# Reading a Nanobody Interface on a NifU N-Terminal Domain

## The two chains

The target is the N-terminal domain of a NifU-like protein from an Opitutae bacterium, a protein family that helps assemble iron-sulfur clusters. The binder is a nanobody, a single antibody domain that reaches its target mainly through three loops, CDR1, CDR2 and CDR3. Its residues are numbered straight along the chain, not by an antibody scheme.

Target sequence: MAFNALEDPIHREILEEHARSPRCQKFLDSFTHSANWISEKTGNRCEVTANINNQIVRDIYFKSQGSALSIACGSIMCCEVKGMATREVKNLCFSLSEYVLKGTEFSLFGDLEVYRTIIRFSERHDCSLLCWRALEKSLNH

Starting nanobody: DVQLQASGGGSVQAGGSLRLSCVASQNILFLISIGWYRQVPGSQRERVALITDDVIDYAGSVEGRFTISRDNAKNSIYLQMNNLKPEDSAVYYCRAFLRGEYWGQGTQVTVSS

Predicted starting complex, target first:
Amino acid sequence: MAFNALEDPIHREILEEHARSPRCQKFLDSFTHSANWISEKTGNRCEVTANINNQIVRDIYFKSQGSALSIACGSIMCCEVKGMATREVKNLCFSLSEYVLKGTEFSLFGDLEVYRTIIRFSERHDCSLLCWRALEKSLNH
Amino acid sequence: DVQLQASGGGSVQAGGSLRLSCVASQNILFLISIGWYRQVPGSQRERVALITDDVIDYAGSVEGRFTISRDNAKNSIYLQMNNLKPEDSAVYYCRAFLRGEYWGQGTQVTVSS
Repeated sequence: MAFNALEDPIHREILEEHARSPRCQKFLDSFTHSANWISEKTGNRCEVTANINNQIVRDIYFKSQGSALSIACGSIMCCEVKGMATREVKNLCFSLSEYVLKGTEFSLFGDLEVYRTIIRFSERHDCSLLCWRALEKSLNH
Repeated sequence: DVQLQASGGGSVQAGGSLRLSCVASQNILFLISIGWYRQVPGSQRERVALITDDVIDYAGSVEGRFTISRDNAKNSIYLQMNNLKPEDSAVYYCRAFLRGEYWGQGTQVTVSS
């Protein structure tokens, strides 16, 4: 199973549930922001579409062509980011990447707590950040 | 690291008013955002009002009845809640964002019919 190596049973359950039943995995017909990201390492792709109004993420969707982990992480991303201000989201994209790749301290919240487990598996870092990179790109146009 | 202290909750009859206060341990001008959330047991927390720079956003259910304000000199924000309804009953939390989320302890608001 894609998540059997994860030792934290709570974090594994969260990731498995999001992979089996991803929230927000579809296209928006109408959107204000969109981007895709293709990993240079794997060729995997995530696309993000969002409606942003009054600097608030009103709706957000993703579509990932990648691992079960990238789908789970995209689902978690959309759930946590919906309703946030764009400046919060830009900071979150940067801070999460710095936490995962460099161990820079950052206050994880909600289902993002699974990244405390993911950080220990360097081979999984790229797919865990795939959709976050698409999101960050969409906010920068 | 941001510490937040919220106060001002209580019980009130429908149609009444309450004012919540939140004091931050850091200069609130350096936060990405600061605002108010609420939670009814068994539900996810809901954004009520948020300040990001000079932009304020309200949940539709409270717009026109609630007003968020800040006092930069006191590192404080306030939530003036007018025309309260029973569905406004919840635990209210002050929240800040800087490098992640920081939450104050909740203050209970109870609105009776």

All structures here, and all effects on binding, are computed predictions; nothing has been measured, and whether any of these designs really binds is unknown.

## The site

The target offers a helix carrying Arg87, Glu88, Asn91, Leu92 and Ser95, a strand with Ile56 and Arg58, and loops that include Asn54, Gln55, Met84, Ala85 and the stretch from Thr104 to Phe109. It is a mixed surface, with charges of both signs beside greasy patches.

In the starting model, CDR1 lies on the helix: binder Ile32 packs against target Arg87 and Glu88, and binder Ser33 hydrogen-bonds to Glu88. In CDR2, binder Asp53 pairs with target Arg87, and binder Asp57 with target Arg58. In CDR3, binder Arg95 forms a salt bridge with target Glu88, while binder Phe97 sits among Met84, Glu88, Asn91 and Phe109. From the framework, the side chain of binder Arg47 hydrogen-bonds to the backbone of target Gly83.

## CDR2, CDR1 and the tip of CDR3

The first mutant carries two mutations, Thr52 to Tyr in CDR2 and Glu101 to Tyr in CDR3. It is predicted to impair binding severely. Thr52 had packed on target Ala85 and Arg87, and Glu101 on target Phe109; with both tyrosines in place, the model finds no dependable arrangement. Two bulky rings may be too much for these spots, but the pair cannot be separated. The start remains the running best.

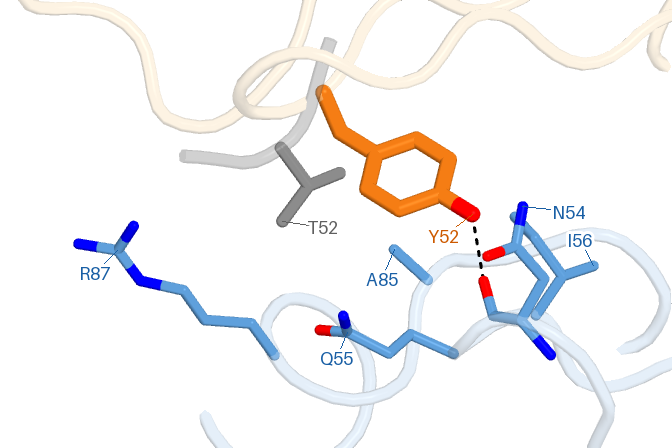
Thr52 to Tyr beside target Ala85 and Arg87, with the old side chain in gray, the new one in orange and target residues in blue. Only one of the repeated predictions is pictured each time, with dashes for its possible hydrogen bonds; the discussion ignores those that don't recur across predictions.

The next mutant changes Ile32 to Val in CDR1. The modelled interaction stays about as strong. Valine still packs on target Arg87 and Glu88, and it also touches Asn91. The likely reason is that one small greasy side chain replaces another. The running best does not change.

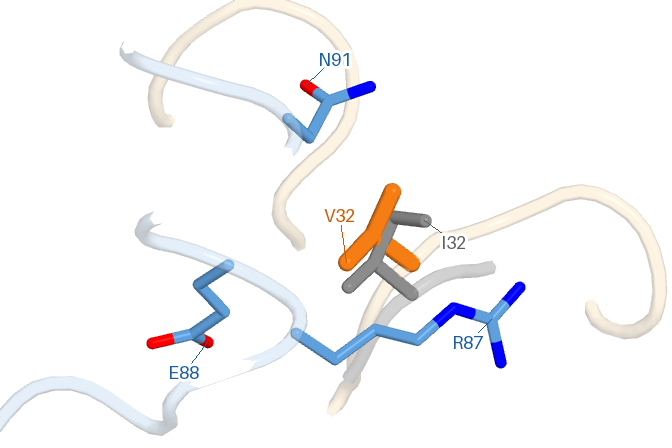
Ile32 to Val against target Arg87, Glu88 and Asn91.

Now three mutations come together: Val55 to Ile in CDR2, with Arg99 to Lys and Glu101 to Met in CDR3. Together they are predicted to improve binding. Residue 55 stays near target Gln55, though only loosely, and residue 99 keeps its backbone-to-backbone hydrogen bond with target Ser107. Residue 101 still packs on target Phe109, now with an uncharged side chain, which plausibly suits an aromatic neighbor better. No single mutation can claim the gain. This triple mutant becomes the running best.

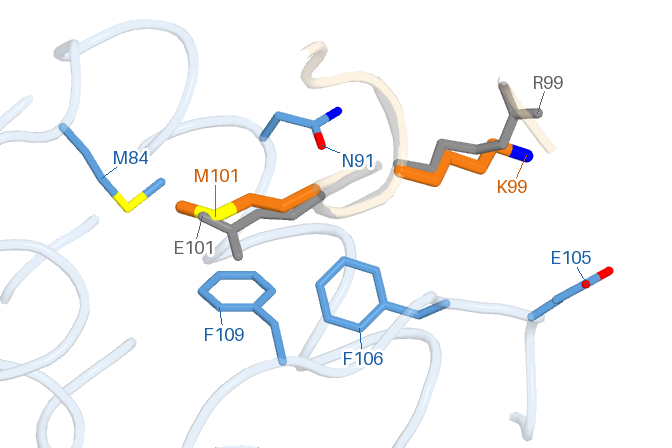
Arg99 to Lys and Glu101 to Met near target Asn91, Phe106 and Phe109.

## The CDR3 aromatics and their neighbors

On that background, Ile56 to Asp in CDR2 is paired with Phe97 to Lys in CDR3. The modelled interaction becomes far weaker, and the binding arrangement is no longer reliable. Ile56 had only brushed target Asn54, whereas Phe97 had packed on target Met84, Glu88, Asn91 and Phe109. Trading that ring for a charged chain probably costs greasy contact, although the share due to Asp56 is unknown. The running best stands.

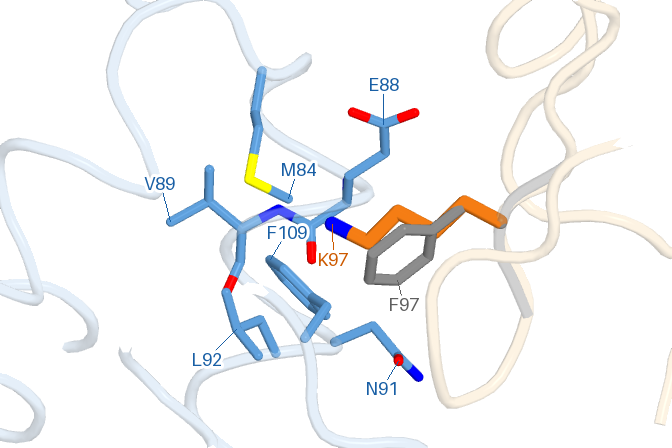
Phe97 to Lys, laid onto the earlier design's pose, among target Met84, Glu88, Asn91 and Phe109.

Tyr102 to Trp, near the end of CDR3, comes next. It is predicted to leave binding essentially unchanged. Both side chains pack on target Ser107, so one flat aromatic seems able to stand in for the other. Binder Asp1 does drift close to target Glu105, a pairing of like charges, but there are also small new contacts elsewhere. The running best is kept.

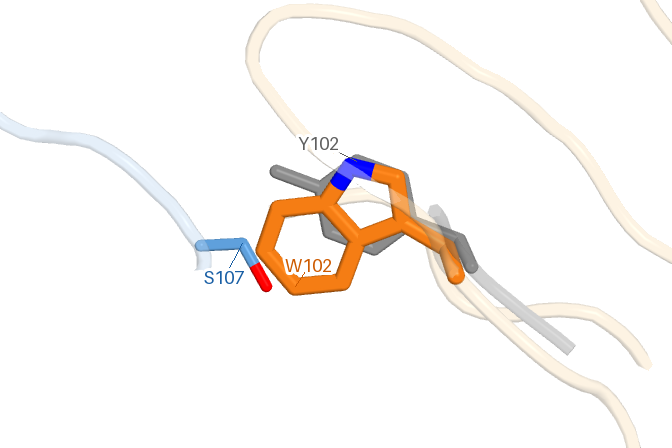
Tyr102 to Trp beside target Ser107.

Back in CDR2, Ile55 becomes Asp. There is again no clear change in predicted binding. The isoleucine had lain loosely by target Asn54 and Gln55; the aspartate hydrogen-bonds to Gln55, while binder Asp57 loses its hydrogen bond to Asn54. One polar contact gained and another lost may roughly cancel. The mutation is not carried forward.

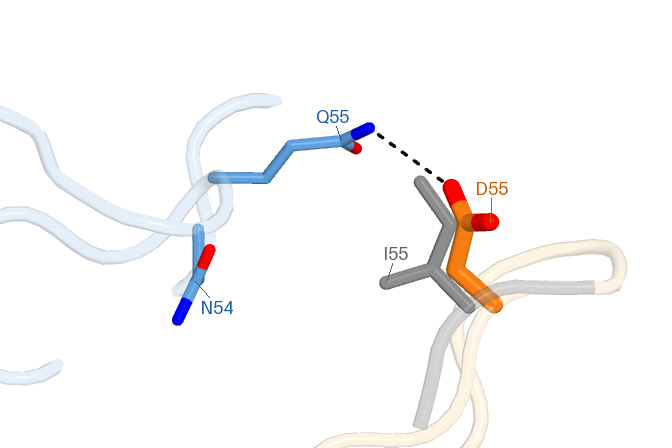
Ile55 to Asp near target Asn54 and Gln55.

Lys99 to Arg restores the starting residue at that position. The modelled interaction holds level. Lysine's backbone-to-backbone bond with target Ser107 gives way to looser proximity to Asn91, Phe106 and Ser107, yet the prediction hardly notices. The two side chains share a positive charge, which may be why they are interchangeable here. Lysine stays in the running best.

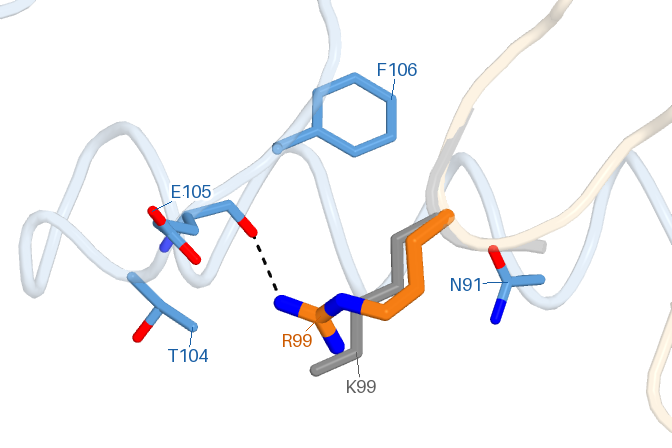
Lys99 to Arg near target Asn91, Glu105 and Phe106.

## The acidic edge of CDR2 and the CDR3 tip

Two mutations arrive together: Asp57 to Glu in CDR2 and Leu98 to Phe in CDR3. The pair is predicted to improve binding. Glu57 gives up the hydrogen bond to target Asn54 but still packs on Ile56 and keeps its salt bridge with Arg58, as its matching negative charge allows. Phe98, like Leu98, sits only loosely near target Asn91. Elsewhere, binder Asp54 gains a salt bridge with target Arg87, and Phe97 reaches Leu92. Which mutation matters more is unresolved. Both enter the running best.

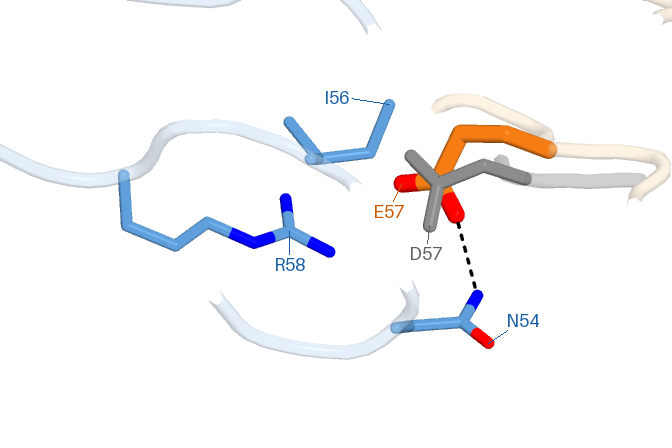
Asp57 to Glu facing target Asn54, Ile56 and Arg58.

Next, Lys99 to Asn is combined with Met101 to Glu, which puts the starting residue back at 101. Predicted binding suffers a large loss. Asn99 even adds side-chain hydrogen bonds to target Asn91 and Ser95, so counting polar contacts would mislead. Glu101 still packs on Phe109 but loses its backbone hydrogen bond to Ser107, and binder Asp54 lets go of target Arg87. A charged group against Phe109 is a plausible cost, though the two mutations are not separated. The running best is unchanged.

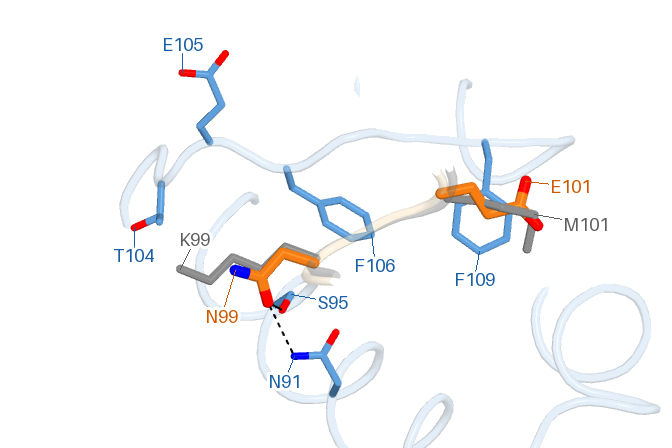
Lys99 to Asn and Met101 to Glu near target Asn91, Ser95, Ser107's neighbor Phe106, and Phe109.

Ile55 to Phe returns to CDR2. The modelled interaction is neither clearly stronger nor weaker. Phenylalanine keeps the packing on target Gln55 and drops that on Ile56. Since aspartate was also tolerated here, this edge position seems undemanding. Isoleucine remains.

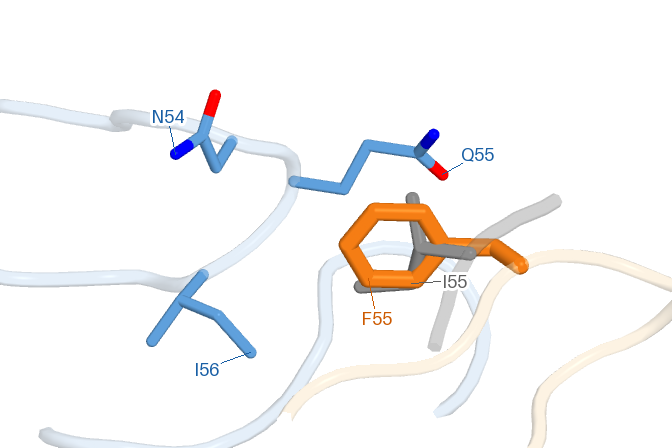
Ile55 to Phe beside target Asn54, Gln55 and Ile56.

## The helix-facing center

Two neighboring CDR3 residues change at once, Phe97 to Ile and Phe98 to Met. The mutant is predicted to bind far more weakly, with no trustworthy placement on the target. Phe97 had been packing on target Met84, Glu88, Asn91, Leu92 and Phe109, while Phe98 merely neared Asn91. Isoleucine is greasy too, but smaller and not aromatic, so it may fill the space less well. The blame still cannot be assigned to one mutation. The running best survives.

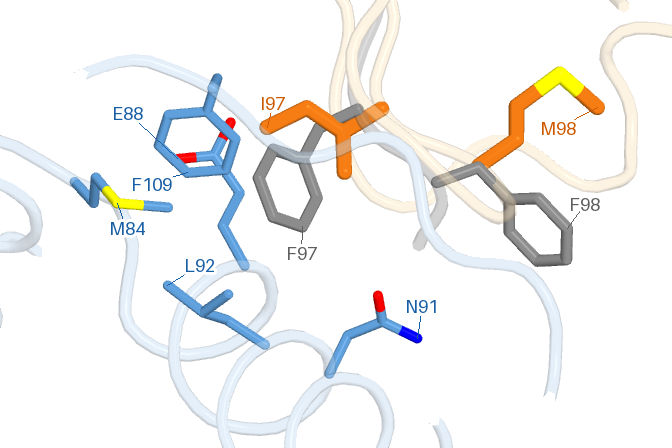
Phe97 to Ile and Phe98 to Met, laid onto the earlier design's pose, near target Met84, Asn91, Leu92 and Phe109.

A triple mutant follows, with Ile32 to His and Ser33 to Tyr in CDR1 and Phe97 to Ser in CDR3. Predicted binding collapses by a large margin, and the model again cannot place the binder with confidence. At stake were Ile32's packing on the helix, Ser33's hydrogen bond to target Glu88, and the broad contacts of Phe97. Serine is far too small to replace that ring, which may explain part of the loss. Nothing is carried forward.

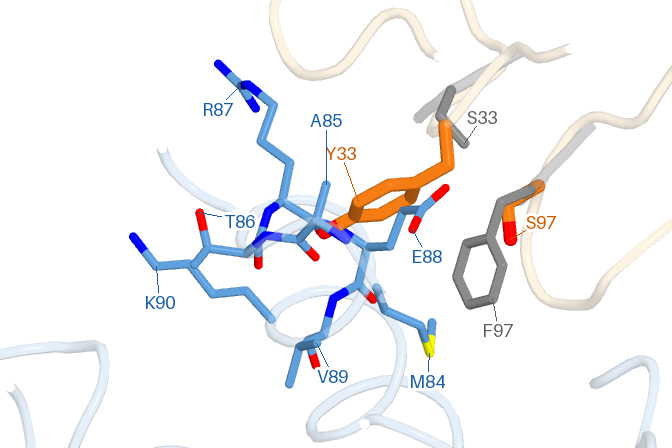
Ser33 to Tyr and Phe97 to Ser, laid onto the earlier design's pose, near target Met84, Arg87 and Glu88.

Ile34 to Met lies at the inner end of CDR1. It is predicted to improve binding. Neither side chain has a lasting contact with the target, so the contacts do not explain the gain; an indirect effect within the nanobody is possible, but unproven. Met34 joins the running best.

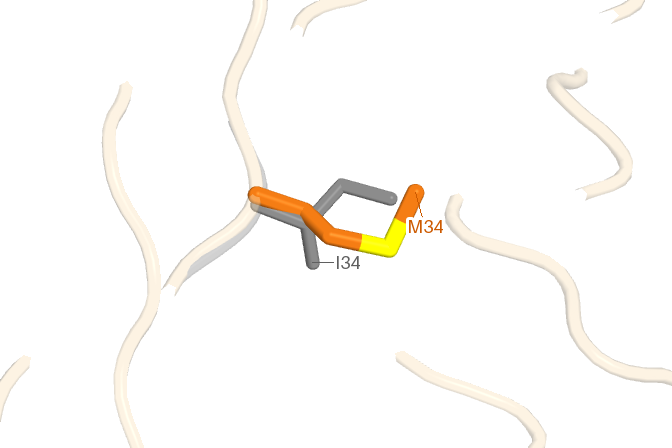
Ile34 to Met within the nanobody, where no target residue is close enough to be drawn.

## Residue 50 and the CDR3 edge

Leu50 to Phe, at the start of CDR2, is predicted to impair binding. Leucine sits lightly by target Ile56, Ala85 and Glu88; phenylalanine packs more firmly on Ile56 and Ala85. More contact does not help here, perhaps because the larger ring crowds its surroundings. Leucine stays in the running best.

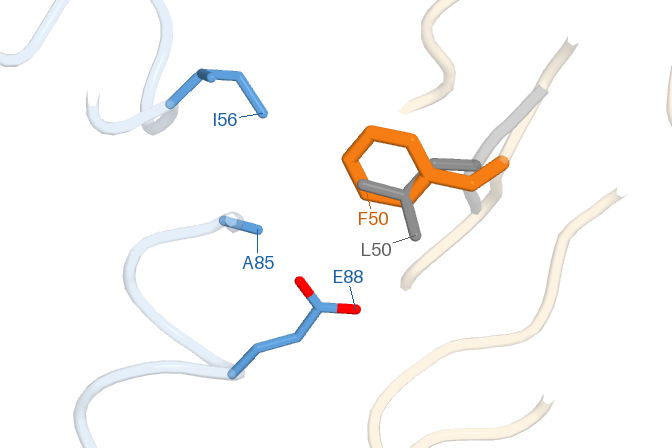
Leu50 to Phe near target Ile56, Ala85 and Glu88.

Leu50 to Tyr then comes with Asp54 to Gln in CDR2 and Lys99 to Gln in CDR3. The modelled interaction weakens greatly. Tyr50 packs on target Ile56 and Ala85, as Phe50 did. Gln54 touches target Arg87 but, being uncharged, cannot keep the salt bridge, and Gln99 loses packing on Phe106. Any of the three could contribute. The running best holds.

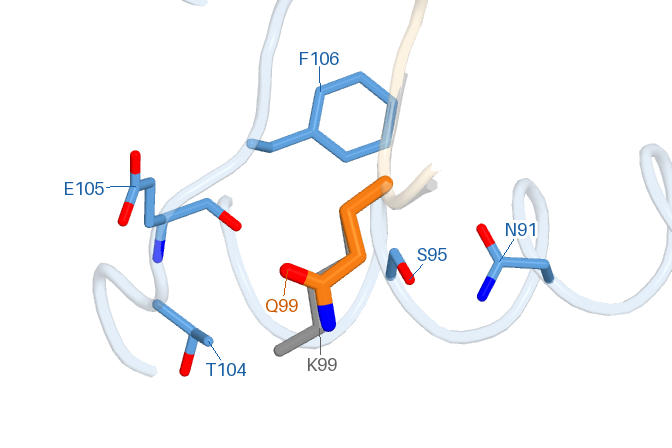
Lys99 to Gln near target Asn91, Ser95 and Phe106.

Tyr102 to Gln stands alone. Its predicted effect is a large loss of binding. The firm packing on target Ser107 fades to a near miss, and neighboring Lys99 loses contacts with Asn91 and Ser95. Glutamine lacks the broad ring shared by tyrosine and tryptophan, a likely reason for the loss. The mutation is dropped.

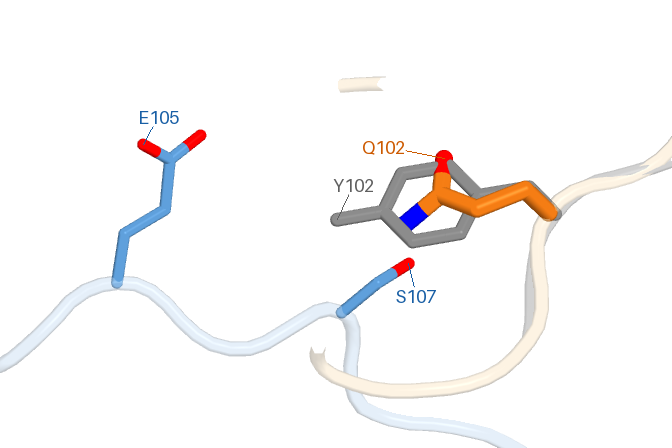
Tyr102 to Gln near target Glu105 and Ser107.

Tyr102 to Arg tests the same place. It too is predicted to impair binding, though less drastically. Arginine only skims target Ser107, and Lys99 loses its contacts with Asn91, Ser95 and Phe106. Length and charge do not seem to replace an aromatic face. Tyrosine remains.

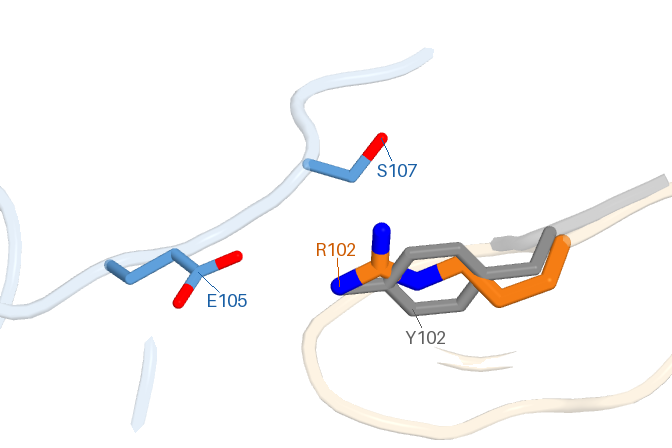
Tyr102 to Arg near target Glu105 and Ser107.

Leu50 to Val trims the side chain instead of enlarging it. The modelled interaction becomes much weaker. Valine stays near target Glu88 but no longer reaches Ile56 or Ala85, and binder Asp54 loses its salt bridge with target Arg87. The smaller side chain may leave a gap that leucine fills. The running best keeps Leu50.

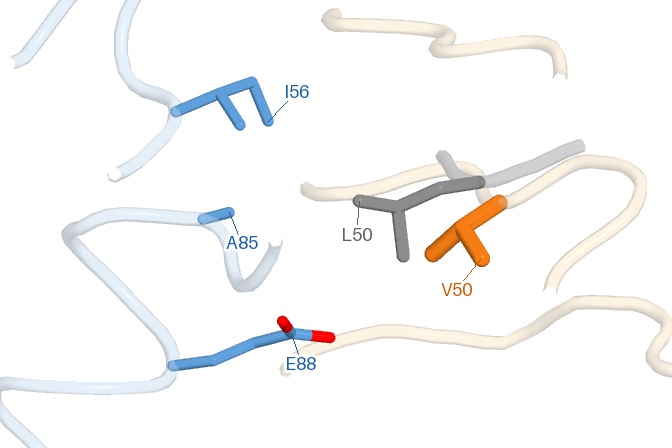
Leu50 to Val near target Ile56, Ala85 and Glu88.

The overall best is therefore the design with Met34, Ile55, Glu57, Phe98, Lys99 and Met101, predicted to bind far more strongly than the start.

Final nanobody: DVQLQASGGGSVQAGGSLRLSCVASQNILFLISMGWYRQVPGSQRERVALITDDIIEYAGSVEGRFTISRDNAKNSIYLQMNNLKPEDSAVYYCRAFFKGMYWGQGTQVTVSS

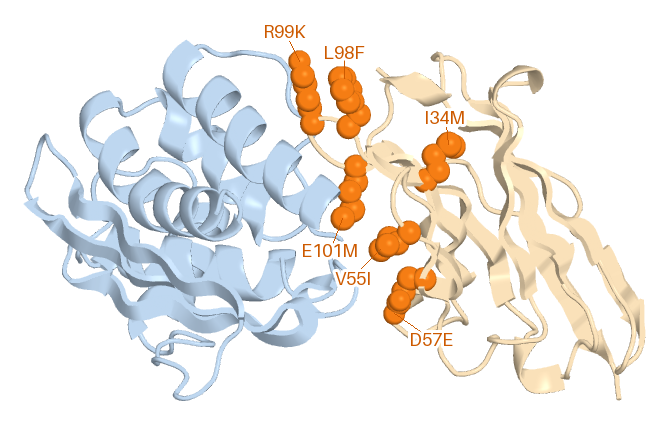
The whole final complex, with the target in pale blue, the binder in pale orange and the side chains that differ from the start as orange spheres.

## What this target wants from a binder

The predictions favor an aromatic center in CDR3. Keep Phe97 among target Met84, Asn91, Leu92 and Phe109: lysine, isoleucine and serine all appear in much weaker mutants, though never alone. At 102, keep tyrosine or tryptophan over target Ser107; glutamine and arginine each fail on their own.

Position 50 wants leucine. Valine and phenylalanine are both worse singly, so size matters in both directions, and tyrosine offers no encouragement in its combination.

Against the target's arginines, acidic side chains make sense: Asp53 and Asp54 toward Arg87, and Glu57 toward Arg58. The evidence is indirect, since Glu57 arrived with Phe98 and the loss of Asp54 was tested only alongside other changes. Binder Arg95 answers target Glu88 with the opposite charge, but was never varied.

At 101, methionine against Phe109 looks preferable to glutamate, with the caution that other mutations always came along. At 99, lysine and arginine are equivalent, while asparagine and glutamine appear only in losing combinations. Position 55 is forgiving, and 32 accepts valine as readily as isoleucine. Met34 helps by itself, for reasons the contacts do not show.

What to avoid, then, is losing the aromatics at 97 and 102, resizing Leu50, or judging a mutation by the number of contacts it adds.